User: The target is the GrdX protein from Clostridiaceae.

Target sequence: MIERLFMVTNNPMSYEKFKESYRVIYIDGKMEDVYNRVRDEIHGGHKLLTHPLMGSVKPNETPYRTICVSEEKVKGTDADSVLLMENCIMTLRKFLSISPLPQYPESTLNDFQVIDYDLINHALE

Starting binder: VNFFDEEDEEWFDFLREEFGDEADEAIDEVEALMERRGTPPPPILLRAAIFAFAFLGLLISFFRRRRRRRRRR

Predicted starting complex, target first:
């Protein structure tokens, strides 16, 4: 049996394309805002299904992230998800403290949206 | 020419810690794809695509393990 999922994303393309098949929480914000929302969902009992830092390049080089979590809640919290999410938040902050996200032109932002969407879409099968 | 700076090596260290030998294989693939392109270093979008391609299998494996339920037999 395959677990049902919903998504948290700041990527407009992922939102528009995935909302047809999945529940999608759109965050108008930065990658850290996506991570904070996912952390709240994990605290509510949801389980991480994708790795928050696995996408492409270093986390301070891409503006977008789409994260999949379980629709079903566990009793209490999933400890593995809590630990993984905390480690990912700390790692994101570390890399941003070394180098901030570059300012990209809109065409580059659109291409990063495609890369983020395609990566998750291929992972769904 | 070295395609990776100290910050990149810190990123690779994180990936190795998180994913072990599978990260080494993916990092080797990233290096091979960068070498095939040659110098100068690739633009950020090509670099991002190379990483995504090299790590796709690892992402799928992680996702499938997390989604897969215990057998009920």
């Amino acid at each position: 049996m395959i677990e049902r999922l919903f998504m948290v994303t700041n990527n407009p393309m992922s939102y528009e394309k995935f909302k047809e098949s999945y529940r999608v929480i759109y965050i108008d914000g930065k990658m850290e805002d996506v991570y904070n929302r996912v952390r709240d969902e994990i605290h509510g009992g949801h389980k991480l299904l994708t790795h928050p830092l696995m996408g492409s390049v270093k986390p301070n080089e891409t503006p977008y992230r789409t994260i999949c979590v379980s629709e079903e809640k566990v009793k209490g919290t999933d400890a593995d998800s809590v630990l993984l999410m905390e480690n990912c938040i700390m790692t994101l902050r570390k890399f941003l403290s070394i180098s901030p996200l570059p300012q990209y032109p809109e065409s580059t932002l659109n291409d990063f949206q495609v890369i983020d969407y395609d990566l998750i879409n291929h992972a769904l099968e | 020419v070295n395609f990776f700076d100290e910050e990149d090596e810190e990123w690779f260290d994180f990936l190795r810690e998180e994913f072990g030998d599978e990260a080494d294989e993916a990092i080797d693939e990233v290096e091979a794809l960068m070498e095939r392109r040659g110098t100068p270093p690739p633009p950020i979008l090509l670099r991002a695509a190379i990483f995504a391609f090299a790590f796709l299998g690892l992402l799928i494996s992680f996702f499938r393990r997390r989604r897969r339920r215990r057998r009920r037999r």

Advisor: All structures and binding outcomes here are computed predictions, with nothing measured in a laboratory.

User: The first candidate is F63->M in the binder. What happens?

Advisor: F63, on the binder's third helix, rests against target L5, L49, T50, A123 and L124. Predicted binding is unchanged, so the starting design remains the reference, the best so far on which each candidate is built. Methionine gives up target L5 and L49 but reaches C68, suggesting that another greasy side chain can serve here.

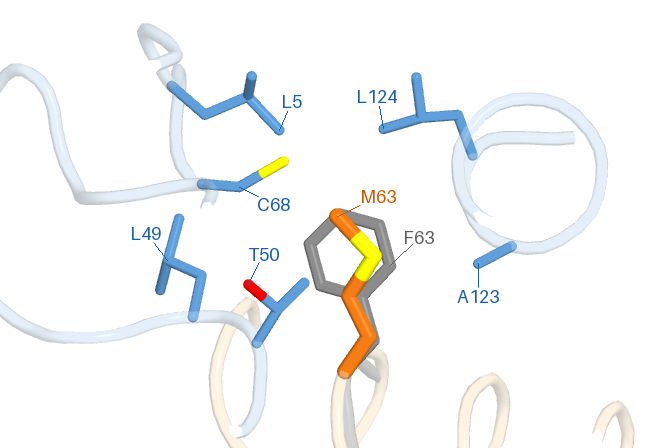
F63->M near target L5, L49, T50, C68, A123 and L124, with the old side chain gray, the new one orange and target residues blue. In every panel, a dashed line is a polar contact in that particular model; the discussion ignores those that don't recur across predictions.

User: What about D8->L/A48->L?

Advisor: Binder D8, on the first helix, forms a salt bridge with target K58, while A48, on the third, grazes target S56, V57, F112 and I115. Computed binding goes down sharply, and the pair is dropped. L8 loses the salt bridge, L48 presses against alanine's neighbors, and binder L45 loses target T108 and F112. Lost charge pairing, crowding or both could be responsible.

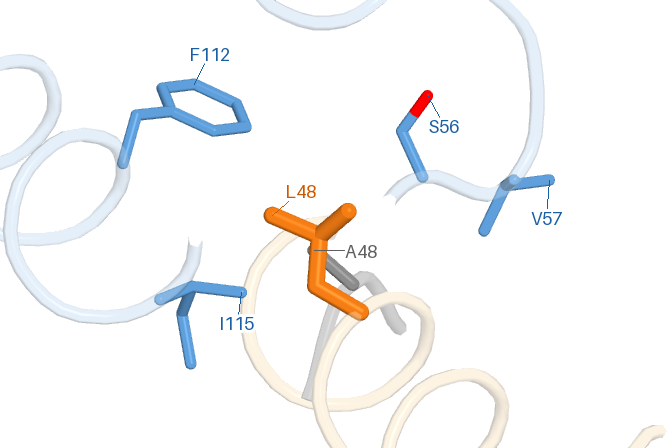
A48->L beside target S56, V57, F112 and I115.

User: How does L15->V fare?

Advisor: L15, on the binder's first helix, has no lasting contact with the target. Predicted binding is improved, making this the new reference. Valine meets target M54, and binder L59 gains target T50. The shorter branched side chain may let the binder settle more snugly around the hydrophobic methionine.

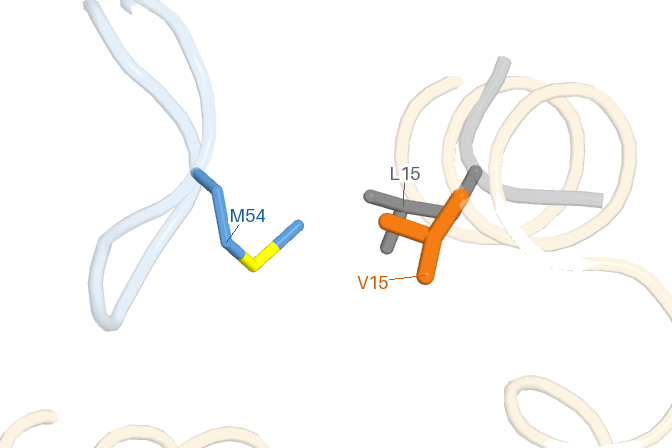
L15->V beside target M54.

User: And W11->L/F51->Y?

Advisor: Binder W11 spreads across target L53, V57, K58, P59 and F95, and binder F51 lies against target S56 and V57. This pair reduces predicted binding and is set aside. Tyrosine preserves the phenylalanine's contacts, but leucine keeps only target K58 and F95. Losing the broad tryptophan ring is the likelier cause, though the replacements are not separated.

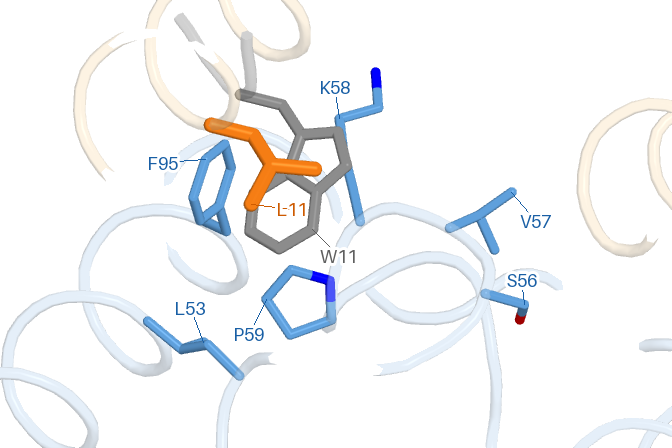
W11->L among target L53, S56, V57, K58, P59 and F95.

User: What does L45->I do?

Advisor: L45, early in the binder's third helix, touches target T108, D111 and F112. Computed binding goes up, and I45 joins V15 in the reference. Isoleucine touches the same residues, while binder W11 gains a hydrogen bond to the backbone of target S56. A small shift in seating may help, but the local contacts do not explain the gain.

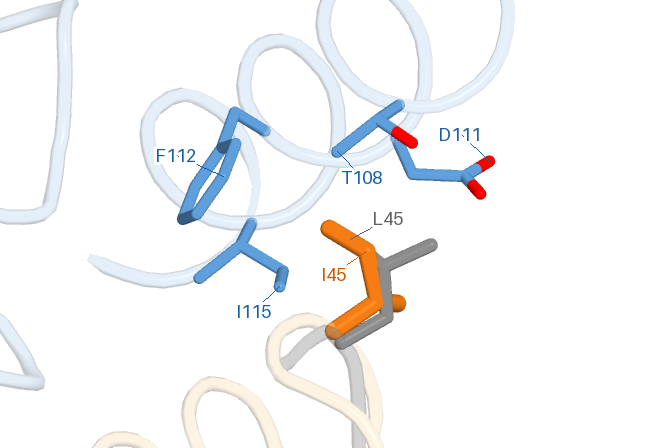
L45->I near target T108, D111, F112 and I115.

User: What happens with R37->V?

Advisor: R37 sits on the binder's second helix, without a persistent target partner. Predicted binding holds level, and the reference keeps arginine. Valine finds no partner either, which probably explains why removing the charge matters little.

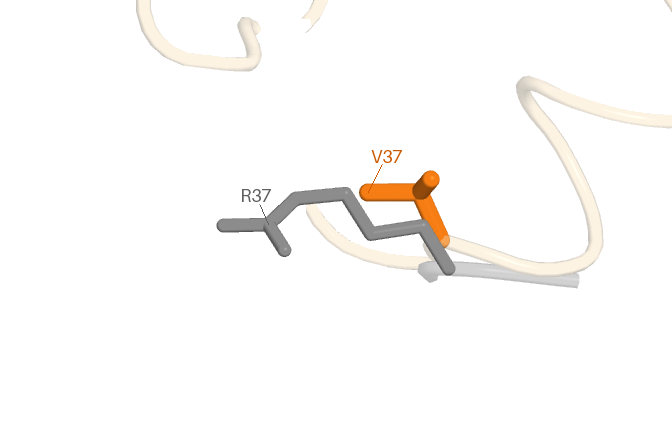
R37->V, with no target residue near enough to draw.

User: How about R66->K/R71->V?

Advisor: Binder R66 touches target L49, forms a salt bridge with D78, and hydrogen bonds to S81 and the L48 backbone. R71, in the binder's tail, touches target M1. Predicted binding is unchanged, so neither replacement is kept. Lysine retains only target L49, and valine loses M1. These polar links may add little because water competes for the same groups.

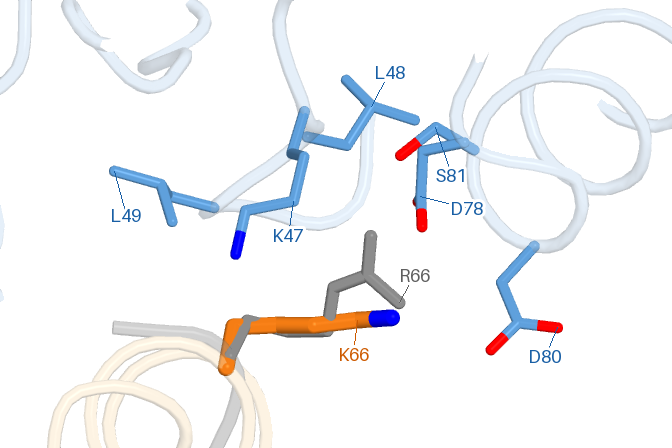
R66->K near target L48, L49, D78 and S81.

User: What comes of D8->E?

Advisor: Binder D8 pairs with target K58 while lying near the like charge of target E61. Computed binding goes down, and aspartate stays. Glutamate still touches K58 and remains near E61, but the salt bridge is gone. Its extra length probably misplaces the charge, keeping the repulsion while weakening the attraction.

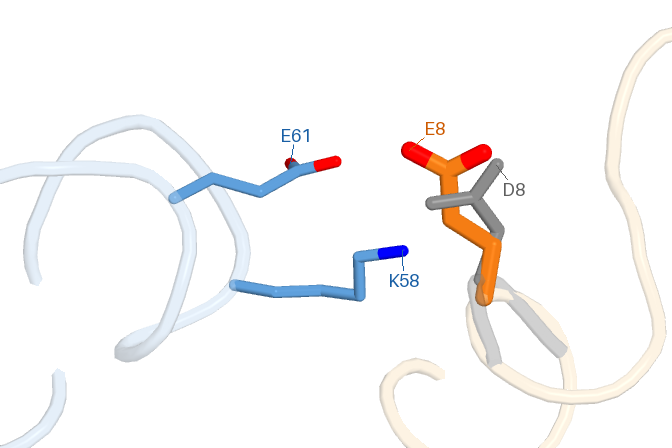
D8->E beside target K58 and E61.

User: And I45->Y?

Advisor: Binder I45 lies against target T108, D111 and F112. There is no appreciable change in predicted binding, and the reference keeps isoleucine. Tyrosine touches only target D111, and binder I44 loses target E61. The contacts do not explain why those losses are tolerated.

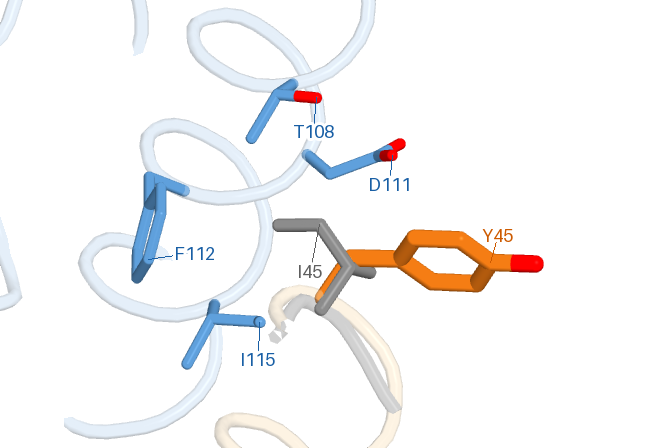
I45->Y near target T108, D111, F112 and I115.

User: What is the effect of F14->N?

Advisor: F14, on the binder's first helix, leans on target H51, L53 and T91. Predicted binding is greatly reduced, so phenylalanine stays. Asparagine makes no lasting contact, and binder E7 also loses target K58, N60 and I98. The large nonpolar ring seems to help seat the whole helix, which a small polar amide may be unable to do.

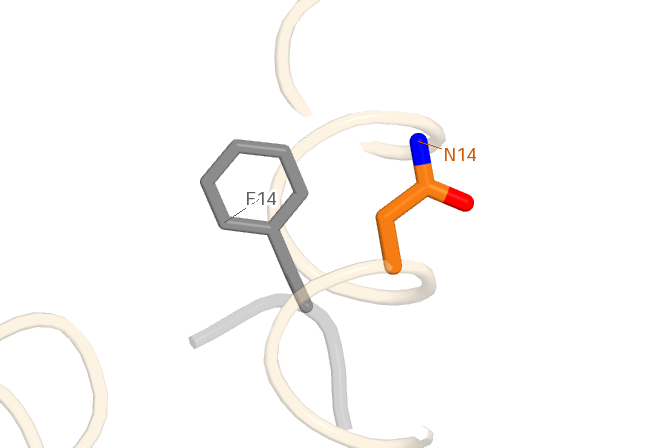
F14->N, with the old binder overlaid on the new pose and no target residue near enough to draw.

User: How does L56->R/I60->T turn out?

Advisor: Both are on the binder's third helix, where L56 touches target H122 and I60 touches target A123. The pair improves predicted binding and enters the reference. Arginine keeps the H122 contact, threonine only brushes H122 and A123, and binder I45 loses target T108. Polar side chains may suit a partly exposed edge, but no new bond explains the gain, and neither replacement can be credited alone.

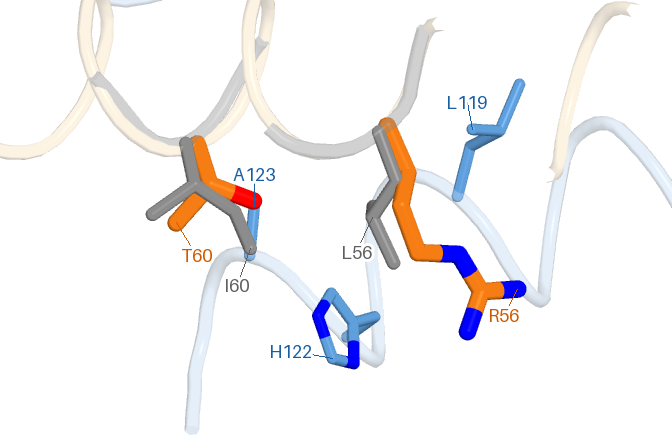
L56->R/I60->T near target L119, H122 and A123.

User: What about R67->L?

Advisor: Binder R67 touches target I2 and hydrogen bonds to the backbone of target E3. Computed binding stays about the same, and arginine is retained. Leucine lies against both residues without the hydrogen bonds, while binder L59 gains target A123. Nonpolar contact may make up for the lost bonds.

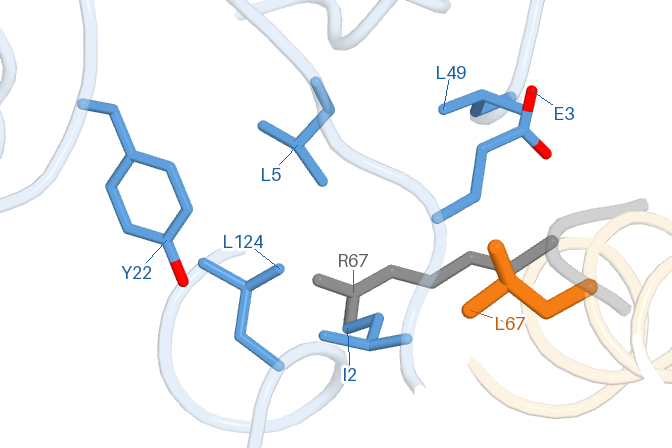
R67->L near target I2, E3, L5 and L49.

User: And E6->P?

Advisor: E6, at the start of the binder's first helix, has no regular target contact. Predicted binding is unchanged, as is the reference. Proline makes no contact either, although binder R69 gains a salt bridge with target E72. Proline is probably tolerated because a helix's first turn does not need the backbone hydrogen it lacks.

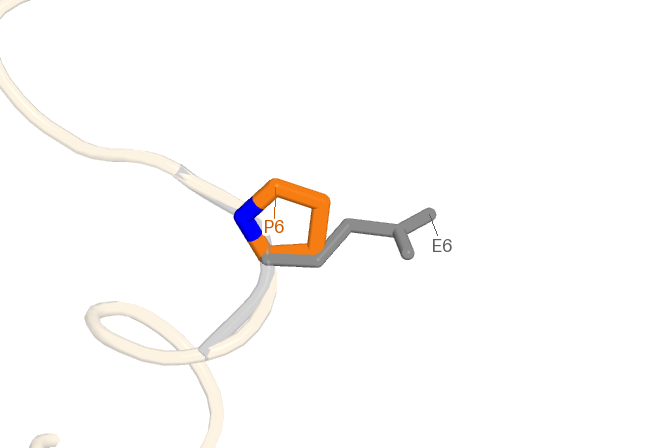
E6->P, with no target residue close enough to show.

User: What does L59->Q/F63->A do?

Advisor: Binder L59 touches target T50, M54 and L119, and binder F63 covers target L5, L49, T50, A123 and L124. The candidate matches the reference in predicted binding and is not adopted. Alanine makes only faint contact, while glutamine keeps leucine's partners, adds target H51 and A123, and hydrogen bonds to the H51 and M54 backbone. Those gains may offset the missing ring, or the ring may contribute little.

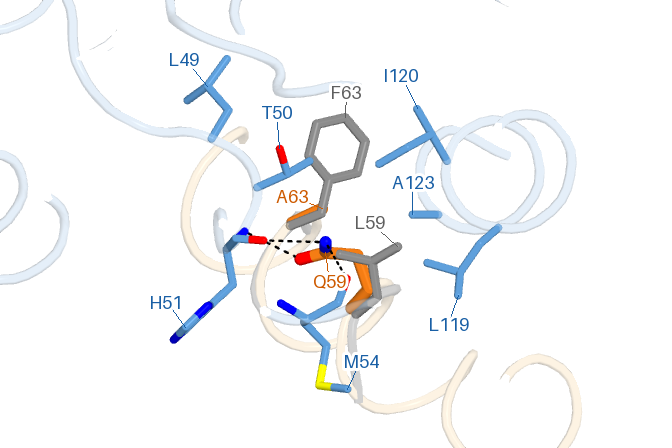
L59->Q/F63->A near target L49, T50, H51, M54, L119 and A123.

User: How does I45->V compare?

Advisor: In the current reference, binder I45 touches target D111, F112 and I115. Computed binding is level, so isoleucine stays. Valine touches target T108 and D111. Since valine and tyrosine each match isoleucine while leucine trails it, no simple rule of size or branching fits this position.

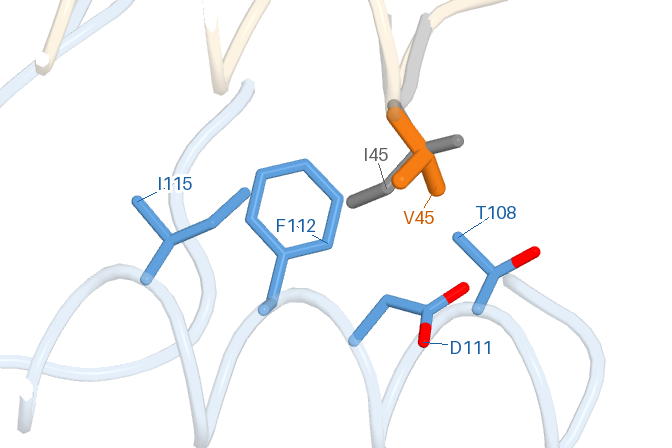
I45->V beside target T108, D111, F112 and I115.

User: What happens with W11->D?

Advisor: Binder W11 now touches target L53, M54, V57, K58, P59 and F95 and hydrogen bonds to the S56 backbone. Computed binding goes down steeply, and tryptophan is kept. Aspartate holds only target V57 and brings a negative charge near target E61, while binder E7 loses target K58, N60 and I98. Together with the leucine candidate, this suggests that the site needs a broad ring, with repulsion a possible further cost here.

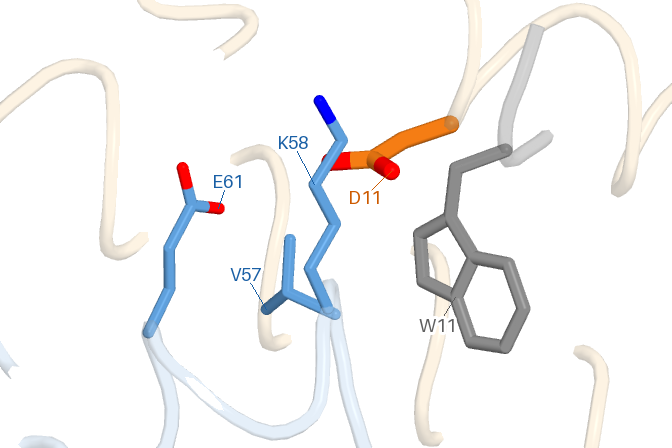
W11->D near target V57, K58 and E61, with the old binder overlaid on the new pose.

User: And A49->M?

Advisor: A49, on the binder's third helix, just reaches target I115. Predicted binding is unchanged, leaving alanine in the reference. Methionine makes fuller contact with I115, so there appears to be room, but ordering a flexible side chain may cost what the contact gains.

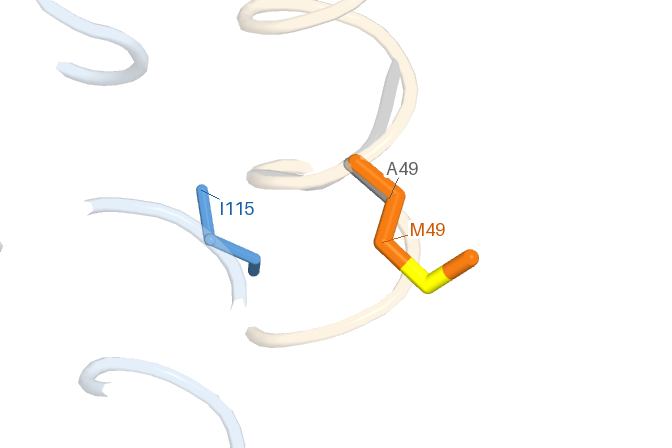
A49->M beside target I115.

User: What about E18->N?

Advisor: E18, on the binder's first helix, lies against target H51 and hydrogen bonds to it. Computed binding holds steady, and glutamate stays. Asparagine loses the close packing but keeps the hydrogen bond, suggesting that this histidine does not need a charged partner.

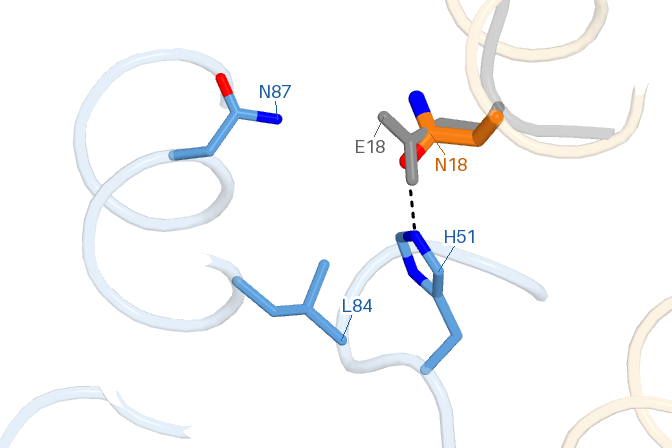
E18->N near target H51, L84 and N87.

User: How does E7->S/A48->L fare?

Advisor: Binder E7 touches target K58 and I98 and hydrogen bonds to N60 and S99. Binder A48 touches target V57 and F112, with a backbone hydrogen bond to S56. Predicted binding is strongly reduced, and both replacements are discarded. Serine bonds to target K58 in place of N60 and S99, while leucine adds target I115 but loses the S56 bond. Both candidates with L48 fall far, which suggests crowding, but each also removes an acid near K58, so the cause remains open.

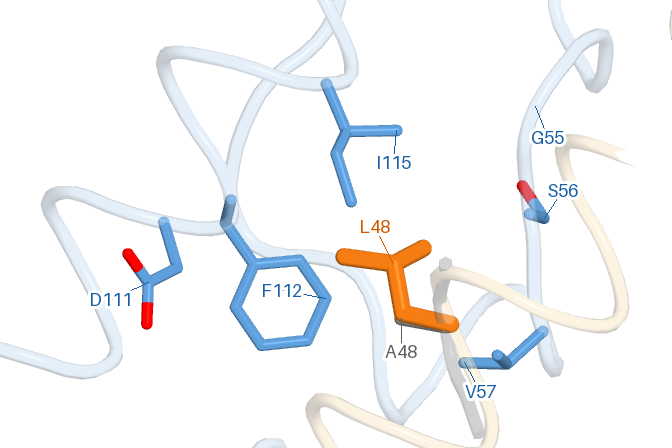
A48->L among target G55, S56, V57, D111, F112 and I115.

User: Which design is best overall?

Advisor: It carries L15->V/L45->I/L56->R/I60->T. Its predicted binding is greatly improved over the start, and its interface is modelled with confidence.

Final binder: VNFFDEEDEEWFDFVREEFGDEADEAIDEVEALMERRGTPPPPIILRAAIFAFAFRGLLTSFFRRRRRRRRRR

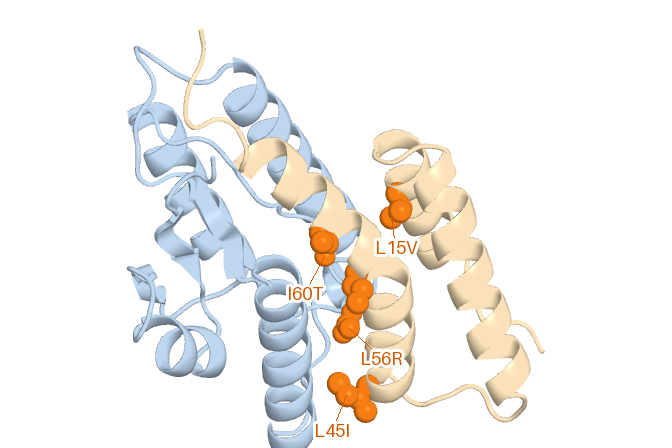
The final complex, with the target pale blue, the binder pale orange and side chains that differ from the start as orange spheres.

User: What does this target want from a binder?

Advisor: The predictions favor large aromatic side chains on the binder's first helix: W11 against the target's L53 to P59 stretch and F95, and F14 against target H51, L53 and T91. They prefer aspartate to glutamate at binder position 8, facing target K58, and valine to leucine at position 15, beside target M54.

On the binder's third helix, they favor isoleucine over leucine at 45, with valine and tyrosine comparable to isoleucine, and the polar pair R56 and T60 near target H122 and A123. Binder positions 6, 18, 37, 49, 63 and 67 tolerate the replacements tried, as do 59, 66 and 71 within pairs.

The predictions argue most clearly against small polar or acidic residues at binder positions 11 and 14. Keeping the binder's glutamate at 7 and avoiding bulk at 48 also looks prudent, though that rests only on paired replacements.